Engineer: Let's start with the surface. The target is a SLATT domain-containing protein, and a 63-residue minibinder covers a mostly greasy stretch of its helices, with charged residues toward one side. These are the starting sequences.
Target: MTQETQGSSGYSPEAWALHWDIMVSALYHQKRERFLDGIDRFAQCVGVLGGAAAFSQILGNVRFGWIPAGIVAIVSSLTLCYGPGAKARKHSELARDFKRLHADITLAGKLIPGDTLNKFKAAYLHLEAQEPAALRCLVRQCENELSEAFGHHGDIKLLSFWDRLWMNVVDLDPSRKGKKKAVAAKTEEVAG
Starting binder: SKKAKKIIKKGIKLLIMMYLYFTYFAPPDPDDPDYLGPSPEAREAFLAAMIKEFAEFLKLLAD

Predicted structure:
């Protein structure tokens, strides 16, 4: 560690990098959990409102009650195949674990001995090994939010409207529309 | 029929609005202090628009 990295910032580059990775991971899994819970609430609301609409229209002798019933059936079937409940539970557990790790490393202070830092790094890697495949646009969104919170606006790389719309659903290349990260994601997908 | 297609289109629009409401505008856990989502004003405006769209959907079904 250099004296500059221990100065007014207080963290060594290695300690700060780990702090950053933990914070990004905790926020990422929290956002994944919220989206998946949102899908569950959406499906429940479609079921309740669509079912009520279909039932009241059938009772009112209205011939188009099958349309809301059909919509409910399609949405419920697609949501069941997606399995958001199991996915949300896994992300909830990971978010909790990363938040716990963040609290532990924060409690250790800004000047962390190398042995202790290695223990925290090992704990982080154990949690990372349990992660499902990441959504890169969502990771970028988490990084941008944290950079804004810390006042590091120069590190922010904006997402397009379409990237933000789909970042919770599919893995898109956020950093450029070019080849670099898209090729890496494609290579990873093909190898896996 | 033409009426059924119109109802389906309205239903799809409503589904898209409900999807956006539950996944973007309305956080599942309001206790999170780090949430940086849409403002409460934007959320309420979108909810109002969604309720109006649902009412129009019901009206179209009843015709």
């Amino acid at each position: 560690m250099t004296q500059e990295t221990q100065g007014s910032s207080g963290y060594s580059p290695e300690a700060w990098a780990l702090h950053w990775d933990i914070m990004v991971s905790a926020l990422y899994h929290q956002k994944r959990e919220r989206f998946l819970d949102g899908i569950d609430r959406f499906a429940q609301c479609v079921g309740v409102l669509g079912g009520a609409a279909a039932f009241s229209q059938i009772l009112g002798n209205v011939r188009f009650g099958w349309i809301p019933a059909g919509i409910v059936a399609i949405v419920s079937s697609l949501t069941l195949c997606y399995g958001p409940g199991a996915k949300a539970r896994k992300h909830s557990e990971l978010a909790r674990d990363f938040k716990r790790l963040h609290a532990d490393i924060t409690l250790a202070g800004k000047l962390i001995p190398g042995d202790t830092l290695n223990k925290f790094k090992a704990a982080y890697l154990h949690l990372e090994a349990q992660e499902p495949a990441a959504l890169r646009c969502l990771v970028r969104q988490c990084e941008n939010e944290l950079s804004e919170a810390f006042g590091h606006h120069g590190d922010i790389k904006l997402l397009s409207f379409w990237d933000r719309l789909w970042m919770n659903v599919v893995d898109l290349d956020p950093s450029r529309k070019g080849k670099k990260k898209a090729v890496a994601a494609k290579t990873e997908e093909v190898a896996g | 029929s033409k009426k059924a297609k119109k109802i389906i289109k309205k239903g799809i629009k409503l589904l898209i609005m409900m999807y956006l409401y539950f996944t973007y505008f309305a956080p599942p856990d309001p206790d999170d202090p780090d949430y940086l989502g849409p403002s409460p004003e934007a959320r309420e405006a979108f909810l109002a628009a969604m309720i109006k769209e649902f009412a129009e959907f019901l009206k179209l079904l009843a015709d």
What does the binder touch there?

Analyst: Its first helix does much of the work. Binder residues Ile7 and Ile8 sit on target Phe64 and Ile67, while Leu15, Met18, Tyr19 and Phe22 cover a greasy strip around target Phe42 and Val46. The second helix adds Phe54, Phe57, Leu58 and Leu61. The loop between the helices lies near target Arg34, where binder Asp32 forms a salt bridge. All of this is computed, not measured: a model predicts the interfaces, and its scoring of them supplies the binding changes.

Engineer: First, F54I. Phe54, on the binder's second helix, packs against target Leu49. I need a binder at least as good as the parent sequence. Does this variant clear that bar?

Analyst: No, it is predicted to fall far short, so Phe54 stays. The model finds no pose it trusts for Ile54, so there are no new contacts to read. Perhaps the smaller, non-aromatic side chain fills the space beside Leu49 less well.

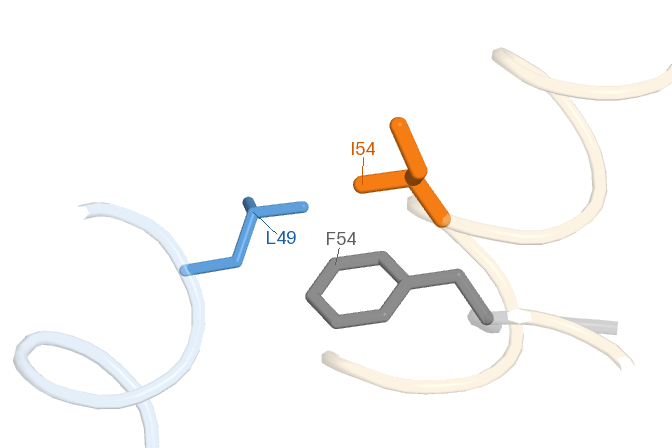
F54I beside target Leu49, with the old side chain in gray, the new one in orange and the target in blue. Dashes in these pictures mark polar contacts in a single prediction; the discussion ignores those that don't recur across predictions.

Engineer: Next, A4I, near the start of the first helix. Ala4 rests on target Phe64. Is predicted binding to the target diminished in the A4I variant?

Analyst: No; it is essentially undiminished, and not enhanced either, so the parent sequence keeps Ala4. Ile4 still rests on Phe64, but neighboring Ile8 loses its contact with target Ile67. The extra greasy bulk may simply be offset by that loss.

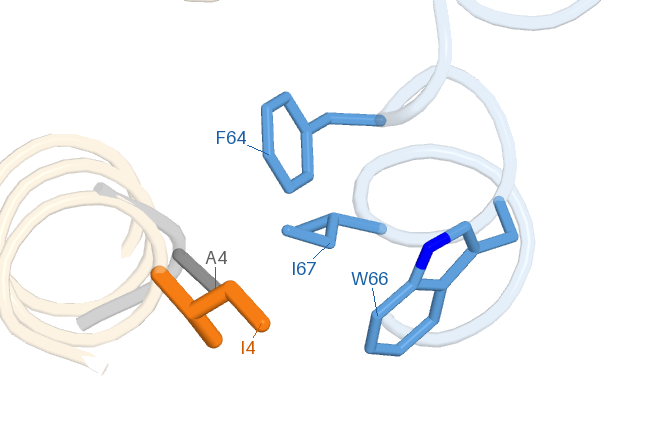
A4I near target residues Phe64, Trp66 and Ile67.

Engineer: Back to position 54, now with F54Y. The parent sequence still has Phe54 against target Leu49. Would you keep this variant or drop it?

Analyst: Keep it; predicted binding improves, and Tyr54 joins the parent sequence. The new side chain still packs on Leu49 and also hydrogen-bonds to that residue's backbone. A likely reason is that tyrosine keeps the aromatic ring and adds a polar hydroxyl.

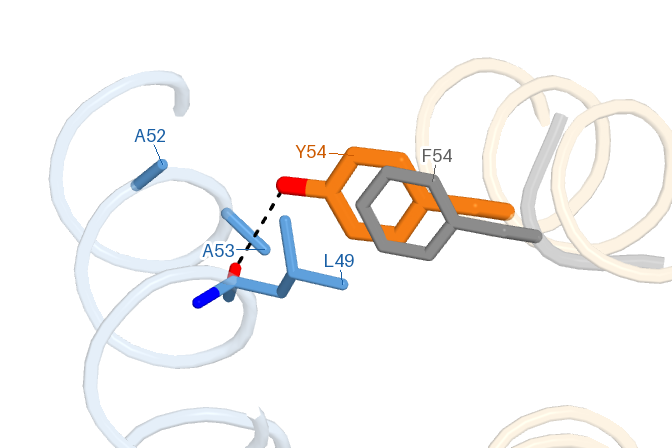
F54Y near target residues Leu49, Ala52 and Ala53.

Engineer: Then A62M, close to the end of the second helix. Ala62 only grazes target Gln57. What is the expected affinity change?

Analyst: None to speak of, so Ala62 remains. Met62 makes only glancing contact with target Ser56 and Gln57. The longer side chain reaches a little more of the target, but apparently not enough to matter.

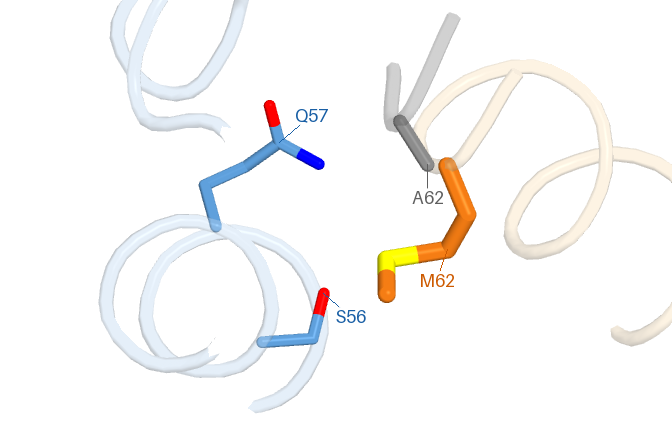
A62M near target residues Ser56 and Gln57.

Engineer: Now I7F. Ile7, on the first helix, packs on target Phe64 and Ile67. Does this variant at least match the parent sequence?

Analyst: No, the prediction is that it falls well short, and Ile7 stays. The model can't place the variant with confidence. Phenylalanine is greasy too, so lost hydrophobicity is an unlikely culprit; its larger, flat ring may not fit where isoleucine does.

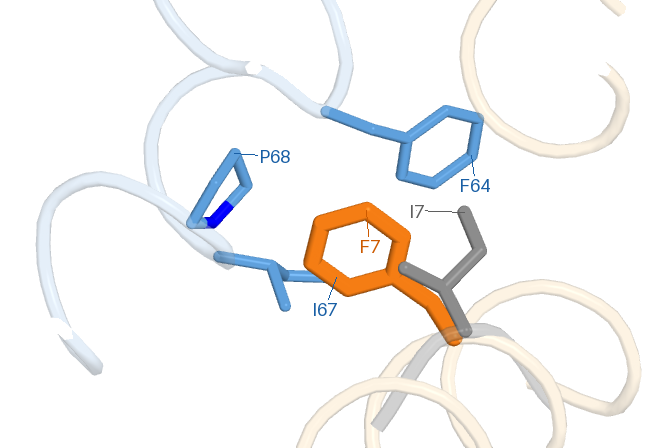
I7F laid onto the parent's pose, near target residues Phe64, Ile67 and Pro68.

Engineer: Same position, opposite character: I7K puts a charged side chain where Ile7 meets Phe64 and Ile67. Is predicted binding diminished?

Analyst: Yes, greatly diminished, and Ile7 is retained. Again no reliable placement emerges. Lysine's positive charge is probably costly to bury against two greasy target residues.

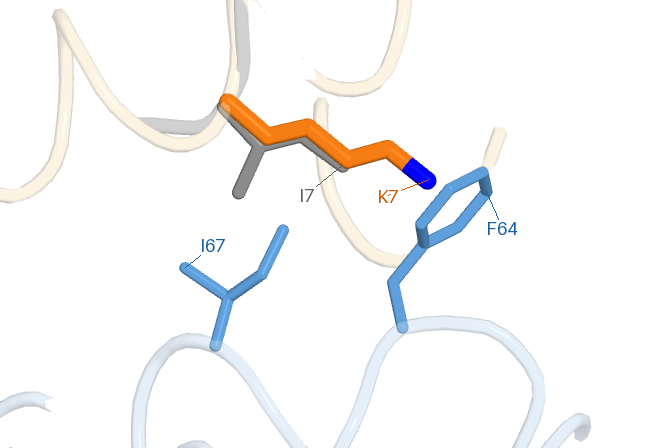
I7K laid onto the parent's pose, near target residues Phe64 and Ile67.

Engineer: One residue along is I8F. Ile8 packs on target Ile67. Keep the variant or drop it?

Analyst: Drop it; predicted binding suffers badly, and Ile8 stays. With no confident pose, the contacts can't show what went wrong. As a tentative reading, the aromatic ring is too bulky for a spot that suits isoleucine.

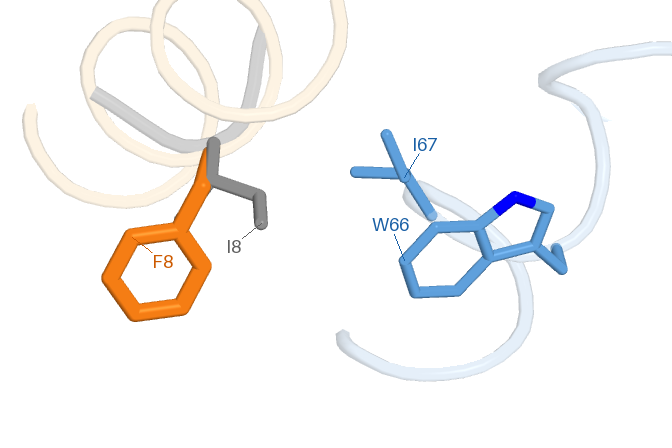
I8F laid onto the parent's pose, near target residues Trp66 and Ile67.

Engineer: Moving to the loop, consider P28V. Pro28 has only a marginal contact with target Arg34. What affinity change is expected?

Analyst: Practically none, and the parent sequence keeps Pro28. Val28 has no lasting contact with the target. Since the proline offered so little contact to begin with, there was probably little to lose.

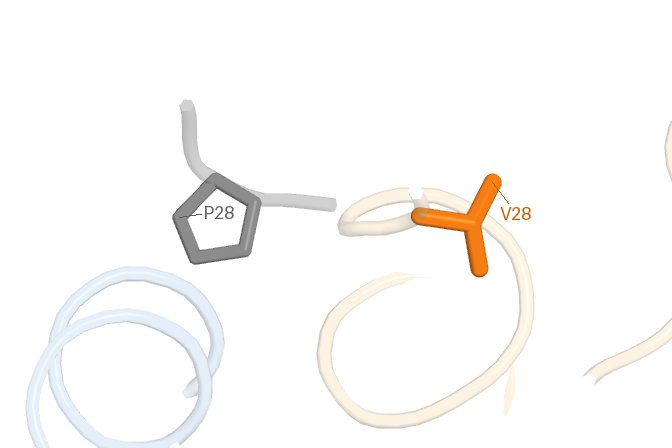
P28V, with the old binder laid onto the new pose and no target residue close enough to be drawn.

Engineer: Back to position 8 with I8N, which swaps the greasy side chain on target Ile67 for a polar one. Is this variant at least as good as the parent sequence?

Analyst: No, it is predicted to be far weaker, so Ile8 remains. The model doesn't commit to a binding pose. Asparagine's polar side chain is likely a poor partner for greasy Ile67.

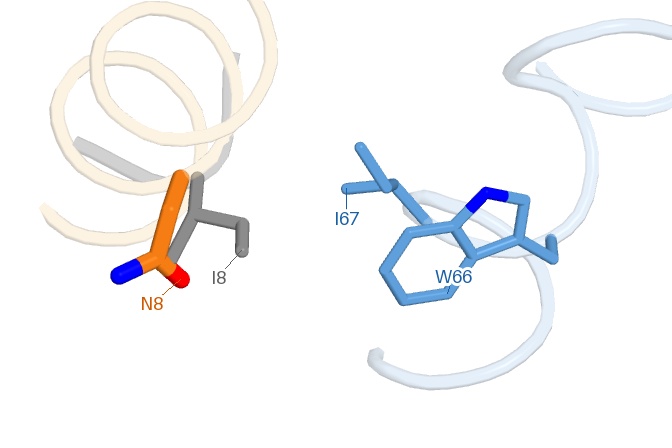
I8N laid onto the parent's pose, near target residues Trp66 and Ile67.

Engineer: Position 7 once more, with I7H. Ile7 still covers target Phe64 and Ile67. Is predicted binding to the target diminished?

Analyst: Yes, severely, and Ile7 stays. This variant also lacks a dependable pose. Histidine is a ring like phenylalanine and polar like lysine, so it may combine a poor shape with a poor chemical match.

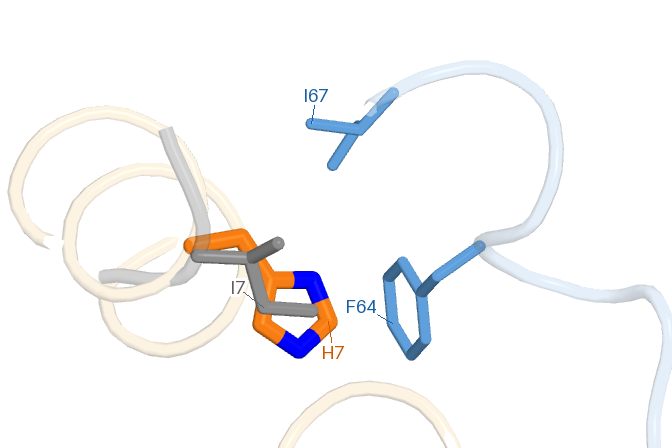
I7H laid onto the parent's pose, near target residues Phe64 and Ile67.

Engineer: Now Y35L, in the loop. Tyr35 touched target Arg34 in the starting design, but in the current parent sequence it has no steady contact. Would you keep or drop this variant?

Analyst: Keep it; binding is predicted to improve, and Leu35 joins Tyr54 in the parent sequence. Leu35 packs on target Ala149, a plausible greasy match. Nearby, binder Tyr24 gains a hydrogen bond to target Arg164, Asp32 packs on target Lys31, and Asp34 forms a salt bridge with that same lysine. The prediction doesn't say which of these gains matters most.

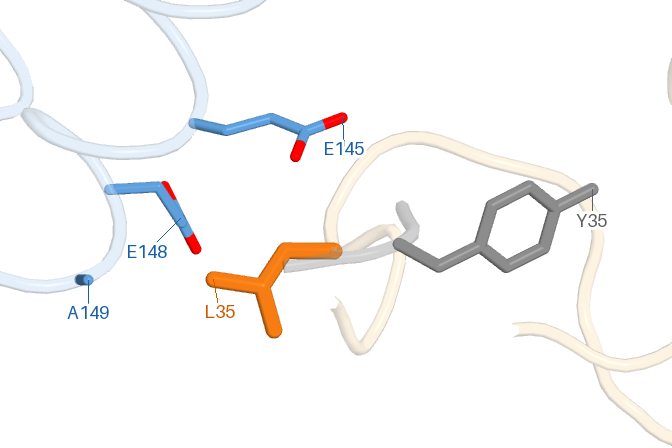
Y35L, with the old binder laid onto the new pose, near target residues Glu145, Glu148 and Ala149.

Engineer: K59E reverses a charge on the second helix. Lys59 has no steady contact with the target. What is the expected affinity change?

Analyst: A large decrease, so Lys59 stays. The model has no confident pose to offer, and the contacts don't explain the drop, because Lys59 wasn't holding onto the target in the first place. The result is a warning about the position, not a mechanism.

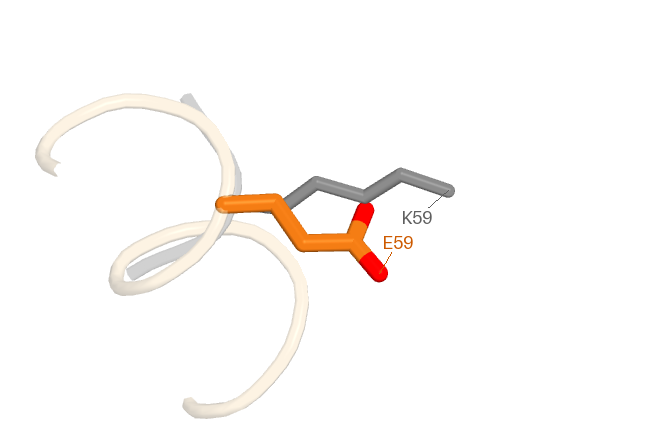
K59E laid onto the parent's pose, with no target residue close enough to be drawn.

Engineer: G37S is a small change at the end of the loop. Gly37 just brushes target Arg164. Does the variant hold up against the parent sequence?

Analyst: No, it is predicted to do much worse, and Gly37 is kept. No trustworthy pose appears. So slight a contact can't account for so large a drop; glycine's unusual backbone freedom may matter here, but that is a guess.

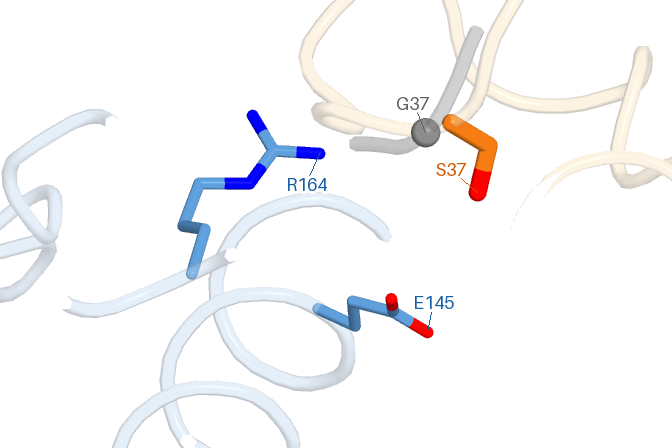
G37S laid onto the parent's pose, near target residues Glu145 and Arg164.

Engineer: Position 4 returns with A4L. Ala4 sits on target Phe64. Is predicted binding diminished by the leucine?

Analyst: No; it stays about level, without a gain, so Ala4 remains. Leu4 reaches both Phe64 and Ile67, while Ile8 gives up its contact with Ile67. As with A4I, a larger greasy side chain seems to trade one contact for another.

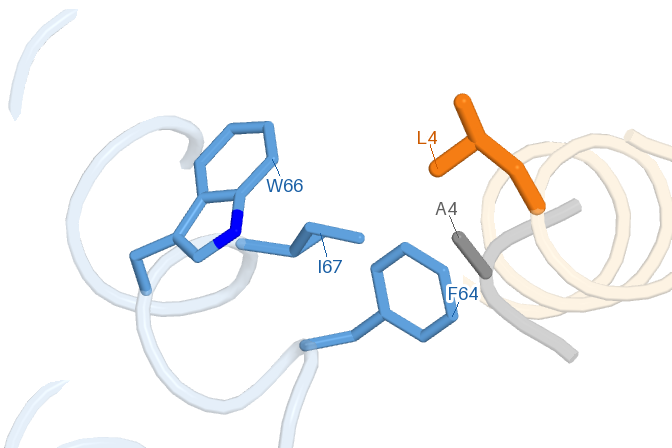
A4L near target residues Phe64, Trp66 and Ile67.

Engineer: And the other direction, A4G, which strips away the small side chain resting on Phe64. Keep or drop?

Analyst: Drop it; predicted binding falls sharply, and Ala4 stays. The pose is no longer confident. Glycine has no side chain to offer Phe64 and tends to loosen helices, so either could contribute.

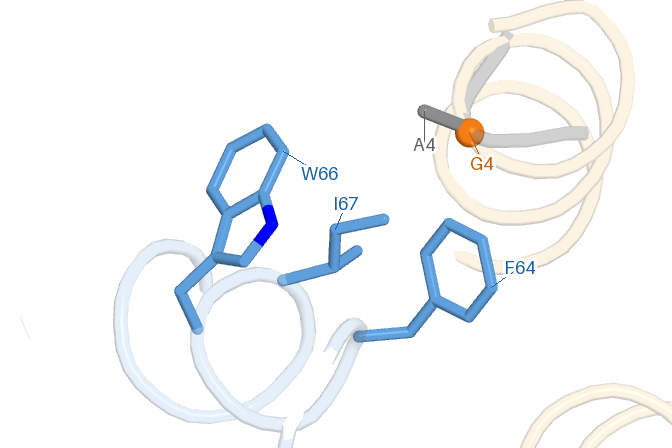
A4G laid onto the parent's pose, near target residues Phe64, Trp66 and Ile67.

Engineer: Last, T23Y, on the first helix. Thr23 packs on target Phe35 and Ile39. What change in affinity is expected?

Analyst: A large decrease, so Thr23 remains. The model gives no pose worth reading. Tyrosine is much bigger than threonine, and the likeliest explanation is that this spot lacks room for it.

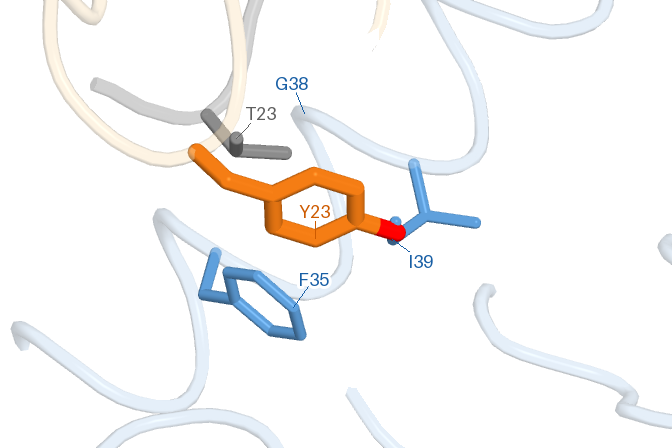
T23Y laid onto the parent's pose, near target residues Phe35, Gly38 and Ile39.

Engineer: So which sequence stands at the end?

Analyst: The starting design with two replacements, F54Y + Y35L. It is predicted to bind far better than the start, with a confident interface, though whether it really binds is unknown.
Final binder: SKKAKKIIKKGIKLLIMMYLYFTYFAPPDPDDPDLLGPSPEAREAFLAAMIKEYAEFLKLLAD

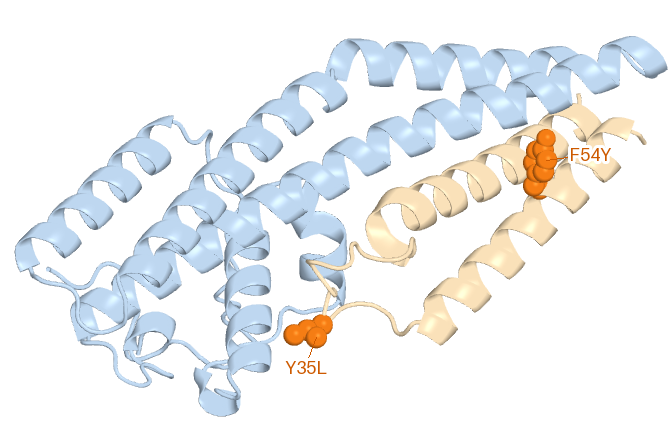
The whole final complex, with the target in pale blue, the binder in pale orange and the side chains that differ from the start as orange spheres.

Engineer: What does this target want from a binder?

Analyst: The predictions favor a greasy first helix. Keep isoleucine at positions 7 and 8, facing target Phe64 and Ile67: every replacement tried there, whether aromatic or polar, is predicted to be costly. Position 4 accepts alanine, isoleucine or leucine about equally, but not glycine. At position 23, keep the compact threonine and avoid tyrosine.

On the second helix, position 54 favors an aromatic side chain, with tyrosine ahead of phenylalanine and isoleucine well behind. In the loop, leucine at 35 is favored over tyrosine beside target Ala149, and acidic Asp32 and Asp34 suit target Lys31 and Arg34, although both also lie near target Glu145, which shares their charge.

Leave Gly37 and Lys59 alone, even though their contacts don't show why. The single replacements tried at 28 and 62 change little, so those positions look less promising. Leu15, Met18, Tyr19, Phe22, Phe57, Leu58 and Leu61 also cover greasy target surface, but none was varied, so their importance is inferred from contacts alone.